# Design review: a minibinder against a thioredoxin family protein

Target sequence: MEAIMARETSVVTPERFQQGFSYSTYIEQIKVNKARFEEFYRFQVKPEDAAALKELVAHPNGPAKMLVLGEDWCGDVIRGMPMLARVAEAAGLEMSIFPRDDHHDIMNEFLKNGEWMSIPVAVFYTKDHEYICHWIERPASAEREIEEIGEAIRAENPDIDEQEFGRERRTRTAARSADWQQDSVTELRELLAASIK

Starting binder sequence (83 residues): LEGLSPRHREVLIEGLRQIPYIEYDRGLGELLDDISDTEYERVVRRHLPEIVEEIKNIDPDSEEARAEVFDRAARRVAADLRR

Predicted starting complex, target first:
């Protein structure tokens, strides 16, 4: 019911959707992290995932359009948005990107737990612009593993200063990032399959 | 934010947008790498009352006064993230 009411009163009209950036034009205008976005864009959607996504797109009420909210300084966006771009390419989805802090009216429709402006957000629509579902921030595996990595670092060096802790955690999470991009694709497939009517 | 003039409100919103870029300009962008945006938002909210009070007490058209408020805000946020 809540999702249906949001779609009926949404500020994301078909016209509004067309006003966002493509992935390439988004990257041309970001202020920080361009090299990191380009590195994460090396991610490739597996052939079996691409096939499954295309089957979902082929449904009469399947996804056709993906709106993305993000900011270039957010680590989850740097990892996640390039993966979302690859998903759109593999599935043949039209992708449109909105900087969150310039589009609070859109962001407010997709709050994490009804409260937080967590990014990235990927919102999926049919070709007729009917809302299907949305995905927020990071896969469950990343949430769990980042906590475990932090615990392991402190167990190995209980007196670690906070700057060195941050650098070590970043090193270890960087090593996991490709698997987290893949876990995100798995979650997106499952979410779309469960949400198409 | 009901207590702020429209112009002070605009300054607050724009300055809050700039905090992550101030951290990058200071070489502290790494603090943002592995926290969730939800966690970042919680940190900013903890400091928001102080930022609002400082904004109330400046000329909102003074670029220097605005920069000083958000430089201090960025320092408080960075210190909090390090904990």
């Amino acid at each position: 019911m809540e999702a249906i009411m949001a779609r009926e009163t949404s500020v994301v009209t078909p016209e509004r959707f067309q006003q966002g950036f493509s992935y390439s034009t988004y990257i041309e205008q970001i202020k920080v992290n361009k090299a990191r976005f380009e590195e994460f864009y090396r991610f490739q959607v597996k052939p079996e995932d691409a096939a499954a996504l295309k089957e979902l797109v082929a449904h009469p009420n399947g996804p056709a359009k993906m709106l993305v909210l993000g900011e270039d300084w957010c680590g989850d966006v740097i990892r996640g948005m390039p993966m979302l771009a690859r998903v759109a390419e593999a599935a043949g989805l039209e992708m449109s990107i909105f900087p969150r802090d310039d589009h609070h009216d859109i962001m407010n429709e997709f709050l994490k737990n009804g409260e937080w402006m967590s990014i990235p957000v990927a919102v999926f629509y049919t070709k007729d612009h009917e809302y299907i579902c949305h995905w927020i921030e990071r896969p469950a595996s990343a949430e769990r593993e980042i906590e475990e990595i932090g615990e392991a670092i402190r167990a190995e060096n209980p007196d670690i200063d906070e700057q060195e802790f941050g650098r070590e955690r970043r090193t270890r999470t960087a090593a996991r990032s490709a698997d987290w991009q893949q876990d995100s694709v798995t979650e997106l497939r499952e979410l779309l399959a469960a949400s198409i009517k | 934010l009901e207590g702020l003039s429209p112009r002070h409100r605009e300054v607050l919103i724009e300055g809050l947008r700039q905090i992550p870029y101030i951290e990058y300009d200071r070489g502290l962008g790494e603090l943002l790498d592995d926290i969730s945006d939800t966690e970042y938002e919680r940190v900013v909210r903890r400091h928001l009352p102080e930022i609002v009070e400082e904004i109330k007490n400046i000329d909102p058209d003074s670029e220097e006064a605005r920069a000083e408020v958000f430089d201090r805000a960025a320092r408080r946020v960075a210190a909090d993230l390090r904990r």

The site on this thioredoxin family protein combined loops bearing Trp73, Trp116 and Glu137 with helices bearing Arg36, Arg100, Arg169 and Arg170. Each design was made from, and compared with, the best binder up to that point, called the parent. All structures and outcomes here were computed, so they are plausible predictions that no experiment has checked.

## 1. p.Arg45Leu

Arg45, in the binder's third helix, formed a salt bridge with target Glu115 and lay against target Trp116. With leucine there, the design was predicted to bind worse. Leu45 only grazed the tryptophan, and the salt bridges to target Arg169 and Arg170 also disappeared. A shorter, uncharged side chain probably could not replace the reach and charge of arginine.

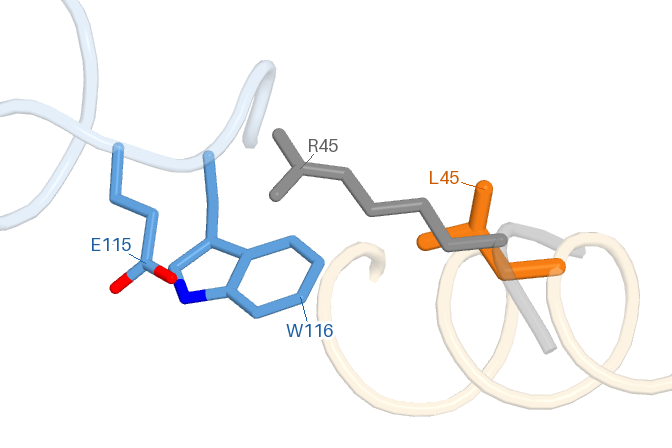
Position 45 in p.Arg45Leu, with the old side chain in gray, the new one in orange, and target Glu115 and Trp116 in blue. Here and below, any dashes link polar atoms that lie close in one sampled model; some don't hold up in repeat predictions, and the text doesn't count them.

## 2. p.Asp34Asn

In the second helix, binder Asp34 paired with target Arg169 and hydrogen-bonded to target Thr173. The mutation was predicted to destabilize the complex greatly. Asn34 made only a backbone hydrogen bond to the arginine. Since the two side chains are similar in size, the missing negative charge was the likely cause.

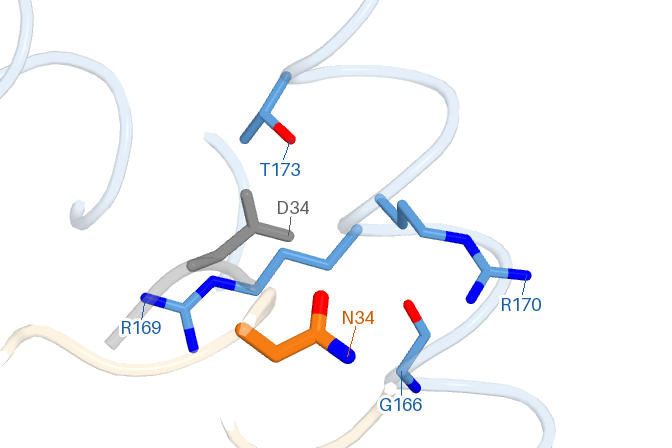
The p.Asp34Asn mutation beside target Gly166, Arg169, Arg170 and Thr173.

## 3. p.Arg83Ala

The binder's last residue, Arg83, only brushed target Glu162. Alanine left predicted binding about the same, and the parent was kept. Ala83 made similarly faint contact, suggesting that this terminal side chain contributed little.

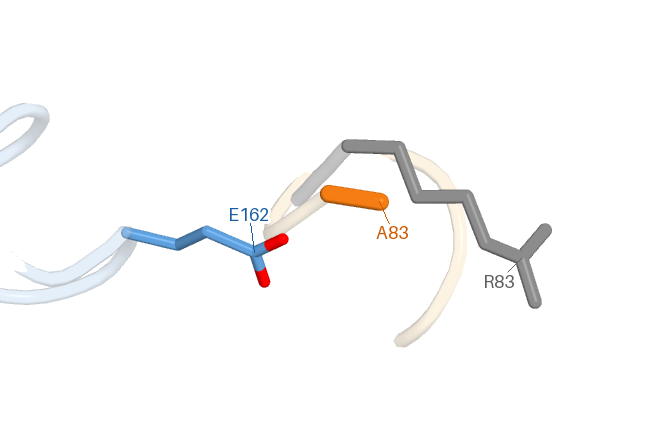
The p.Arg83Ala mutation near target Glu162.

## 4. p.Arg42Trp

Arg42, in the binder's third helix, rested against target Trp116. The tryptophan design was predicted to bind much worse. Trp42 found no lasting contact, and binder Asp34 lost its bonds to target Arg169 and Thr173. Binder Asp37 gained contact with target Trp73 but lost its backbone hydrogen bond to target Glu137. The rigid ring may have fitted poorly where a flexible arginine had lain, disturbing the wider interface.

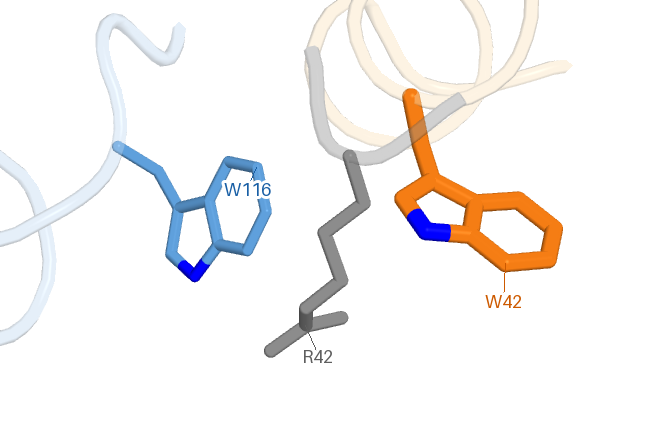
The p.Arg42Trp mutation with target Trp116.

## 5. p.Thr38Val

Binder Thr38, also in the third helix, touched target Trp116 and hydrogen-bonded to target Ser118 and, through its backbone, target Glu137. Valine was predicted to destabilize the complex severely. It kept the tryptophan contact without the hydrogen bonds, and salt bridges to target Arg100, Arg169 and Arg170 were lost. Binder Asp37 also came close to the like-charged target Glu137. Valine has nearly the shape of threonine, so the hydroxyl probably made the difference.

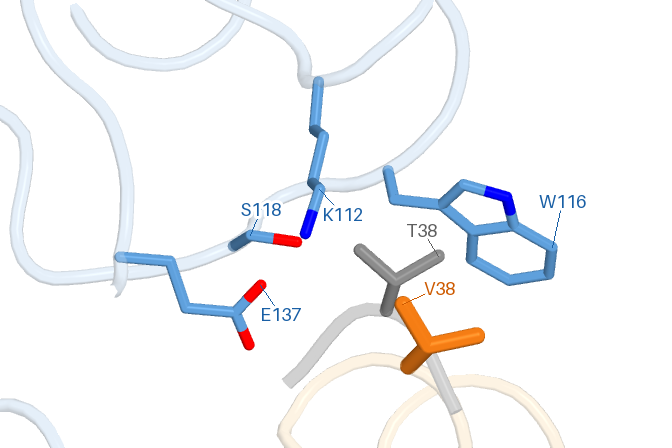
The p.Thr38Val mutation among target Lys112, Trp116, Ser118 and Glu137.

## 6. p.Asp37Tyr

Early in the third helix, binder Asp37 formed a salt bridge with target Arg100, touched target Ser118 and Ile119, and made a backbone hydrogen bond to target Glu137. The tyrosine design was predicted to bind better and became the parent. Tyr37 lay against target Trp73, Arg100, Met117 and Ser118, although binder Glu41 lost its hold on target Met117. The new packing, and the removal of a negative charge near target Glu137, may have outweighed the lost bonds.

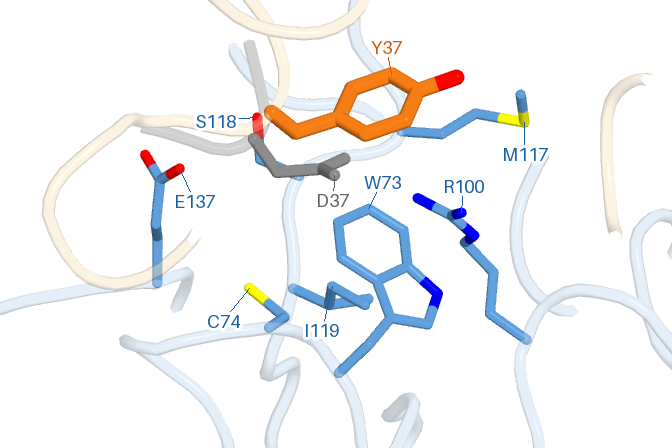
The p.Asp37Tyr mutation among target Trp73, Arg100, Met117, Ser118, Ile119 and Glu137.

## 7. p.Tyr21Asp/p.Arg83His

Tyr21, in the binder's first helix, nestled among target Lys31, Val32, Asp72 and Trp73 and hydrogen-bonded to that aspartate, while binder Arg83 grazed target Glu162. Together the mutations were predicted to destabilize the complex greatly, and the binder could not be placed reliably. Replacing an aromatic ring with an acid beside target Asp72 seemed the likelier cause, though neither mutation was tested alone.

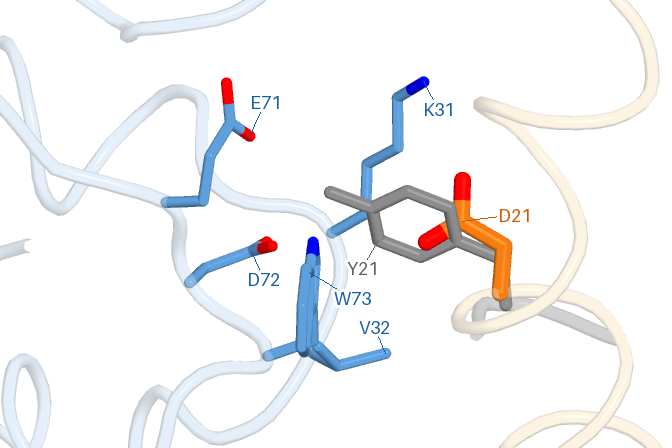
The p.Tyr21Asp mutation laid onto the parent's pose, with target Lys31, Val32, Glu71, Asp72 and Trp73.

## 8. p.Asp34Glu/p.Arg82Thr

In this parent, binder Asp34 paired with target Arg169 and touched target Arg170, while Arg82, in the binder's fourth helix, skimmed target Glu162 and Gln163. This design was predicted to bind worse. Glu34 still touched target Arg170 but formed no salt bridge, and binder Glu30 lost its own bridge to that arginine. Thr82 remained peripheral. Position 34 may need the length of aspartate as well as its charge, although the two mutations were not separated.

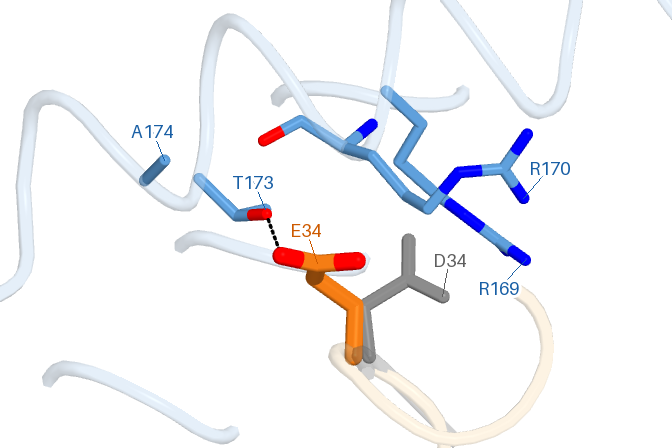
The p.Asp34Glu mutation beside target Arg169, Arg170, Thr173 and Ala174.

## 9. p.Ile19Leu

Ile19, in the binder's first helix, had no persistent contact with the target. Leucine was predicted to destabilize the complex. It made no steady contact either, but binder Arg17 lost a hydrogen bond to the backbone of target Asp101, while binder Tyr37 gained one to target Arg100. These contacts did not clearly explain the result.

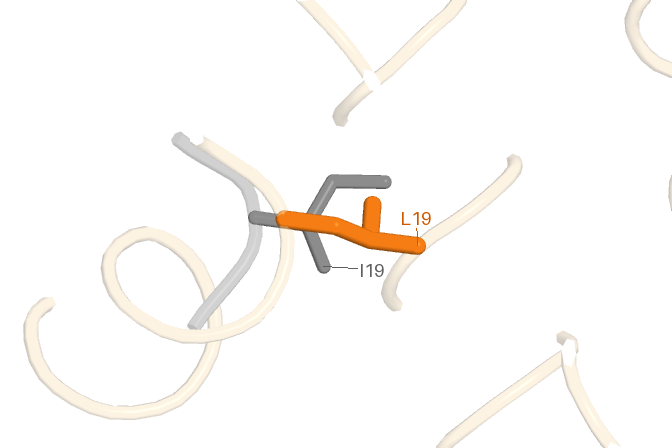
The p.Ile19Leu mutation, with no target residue near enough to be drawn.

## 10. p.Pro20Ala/p.Tyr21Glu

Binder Pro20 and Tyr21, neighbours in the first helix, both leaned on target Trp73, and the tyrosine also reached target Lys31, Val32 and Asp72. The double mutant was predicted to bind far worse. No trustworthy arrangement of the complex emerged. Reduced packing around the tryptophan and repulsion from target Asp72 could both have contributed.

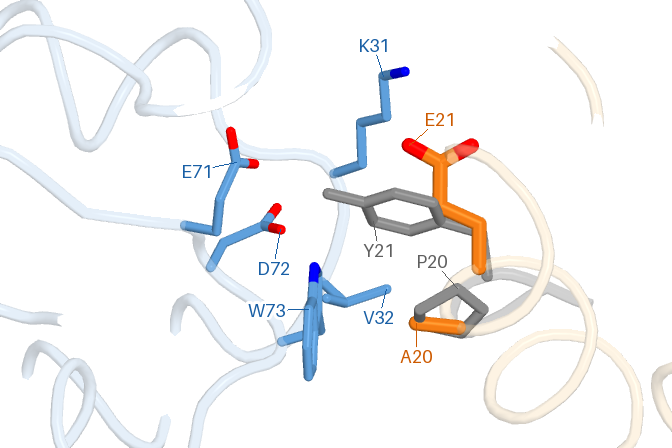
The p.Pro20Ala/p.Tyr21Glu mutations laid onto the parent's pose, with target Lys31, Val32, Glu71, Asp72 and Trp73.

## 11. p.Tyr21Ile/p.Asp34Glu

These mutations replaced binder Tyr21, which engaged target Asp72, Trp73 and nearby residues, and binder Asp34, the partner of target Arg169. The pair was predicted to destabilize the complex strongly, leaving the binder's position uncertain. Because p.Asp34Glu had accompanied a smaller loss in design 8, isoleucine probably added to the damage. Hydrophobicity alone seemed a poor substitute for the ring and hydroxyl of tyrosine.

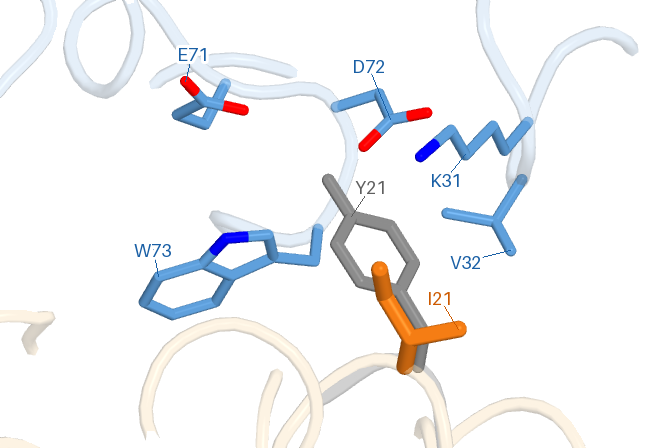
The p.Tyr21Ile mutation overlaid on the parent's pose, beside target Lys31, Val32, Glu71, Asp72 and Trp73.

## 12. p.Ile35Glu

Ile35, in the loop between the binder's second and third helices, lightly touched target Asp76, Arg138 and Arg169. With glutamate, the design was predicted to bind much worse, and it had no dependable pose from which to read contacts. A charge here may have been repelled by target Asp76 or may have unsettled the binder's own loop.

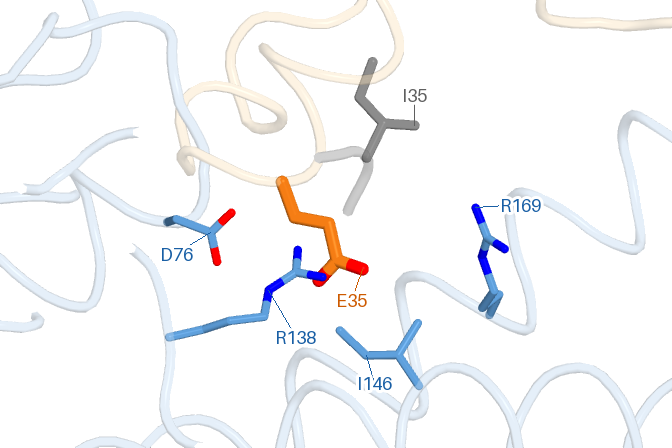
The p.Ile35Glu mutation laid onto the parent's pose, with target Asp76, Arg138, Ile146 and Arg169.

## 13. p.Tyr21Gln/p.Glu41His

Binder Tyr21 sat against target Lys31, Val32, Asp72 and Trp73, while Glu41, in the binder's third helix, touched target Trp116. Changing both was predicted to destabilize the complex greatly. The binding mode was unresolved. Every design lacking Tyr21 had fared this way, which suggested a need for tyrosine, although each carried a second mutation.

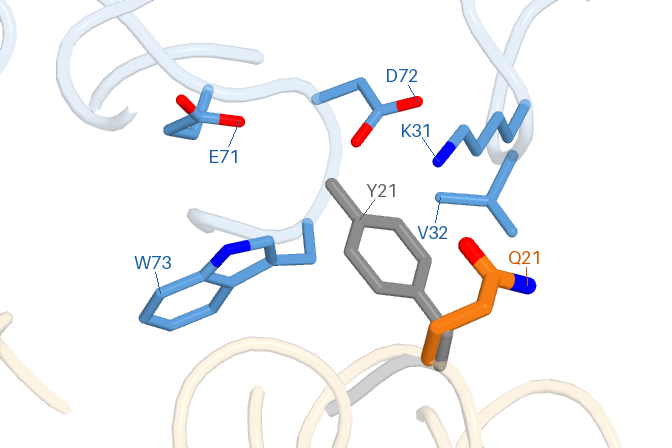
The p.Tyr21Gln mutation overlaid on the parent's pose, among target Lys31, Val32, Glu71, Asp72 and Trp73.

## 14. p.Tyr37Ser

Binder Tyr37 lay against target Trp73, Arg100, Met117 and Ser118. The serine design was predicted to bind far better and became the parent. Ser37 touched target Ile119 and hydrogen-bonded to its backbone and to target Glu137. Binder Thr38 gained hydrogen bonds to the same glutamate, and binder Glu41 regained its bond to the backbone of target Met117. A small, neutral side chain probably let the helix settle closely, avoiding both the charge of aspartate and the bulk of tyrosine.

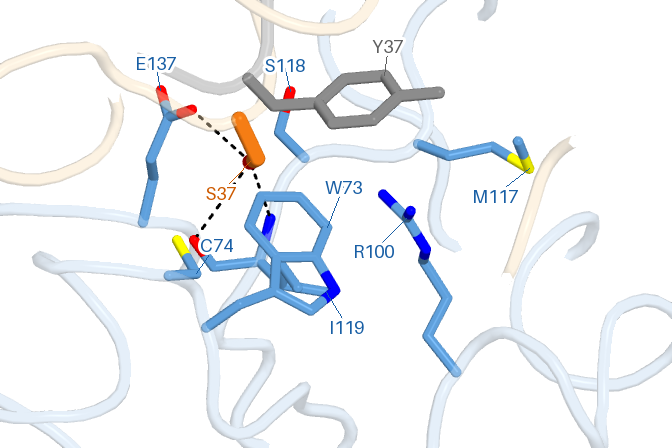
The p.Tyr37Ser mutation among target Trp73, Arg100, Met117, Ser118, Ile119 and Glu137.

## 15. p.Arg17Gly/p.Ile35Val

Arg17, in the binder's first helix, touched target Asp101 and formed a salt bridge with target Asp102, while binder Ile35 grazed target Asp76 and Arg138. The mutations were predicted to stabilize the complex, and both were kept. Gly17 scarcely reached target Asp101, and Val35 had no steady contact. Elsewhere, binder Ser37 gained backbone hydrogen bonds to target Asp76 and Glu137, and binder Asp34 gained a salt bridge with target Arg170 while losing its bond to target Thr173. A small shift in the binder's seating could explain the gain, but neither mutation could be credited alone.

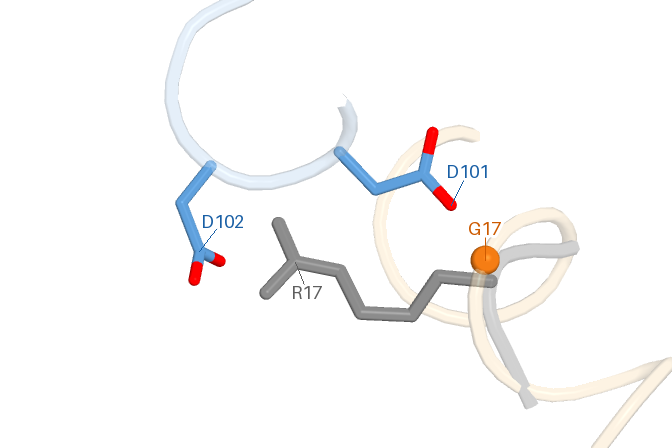
The p.Arg17Gly mutation near target Asp101 and Asp102.

## The best design and what the target favors

Design 15 was the best overall. It carried p.Arg17Gly/p.Ile35Val/p.Asp37Ser relative to the start and was predicted to bind far better, with a confidently modelled interface.

Final binder sequence: LEGLSPRHREVLIEGLGQIPYIEYDRGLGELLDDVSSTEYERVVRRHLPEIVEEIKNIDPDSEEARAEVFDRAARRVAADLRR

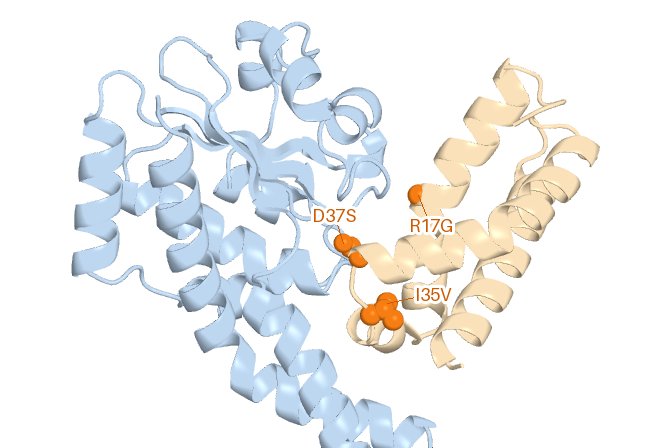
The whole final complex, with the target in pale blue, the binder in pale orange and the side chains that differ from the start as orange spheres.

The predictions favored a binder that surrounded target Trp73 with Pro20, Tyr21, Tyr24, Leu32 and Tyr40, with Tyr21 also hydrogen-bonding to target Glu71 and Asp72. They favored small hydroxyl side chains at binder positions 37 and 38, facing target Ser118, Ile119 and Glu137. Acidic binder residues at 30, 33 and 34 matched the target's arginines, with aspartate preferred at 34. Binder Arg42 and Arg45 lay against target Trp116, the latter also pairing with target Glu115.

The predictions argued against replacing binder Tyr21, removing the charge at 34 or the hydroxyl at 38, placing an acid at 35 or 37, or putting tryptophan at 42 or leucine at 19 or 45. At binder position 37, a close, hydrogen-bonded fit appeared to be worth more than either a salt bridge or a large ring.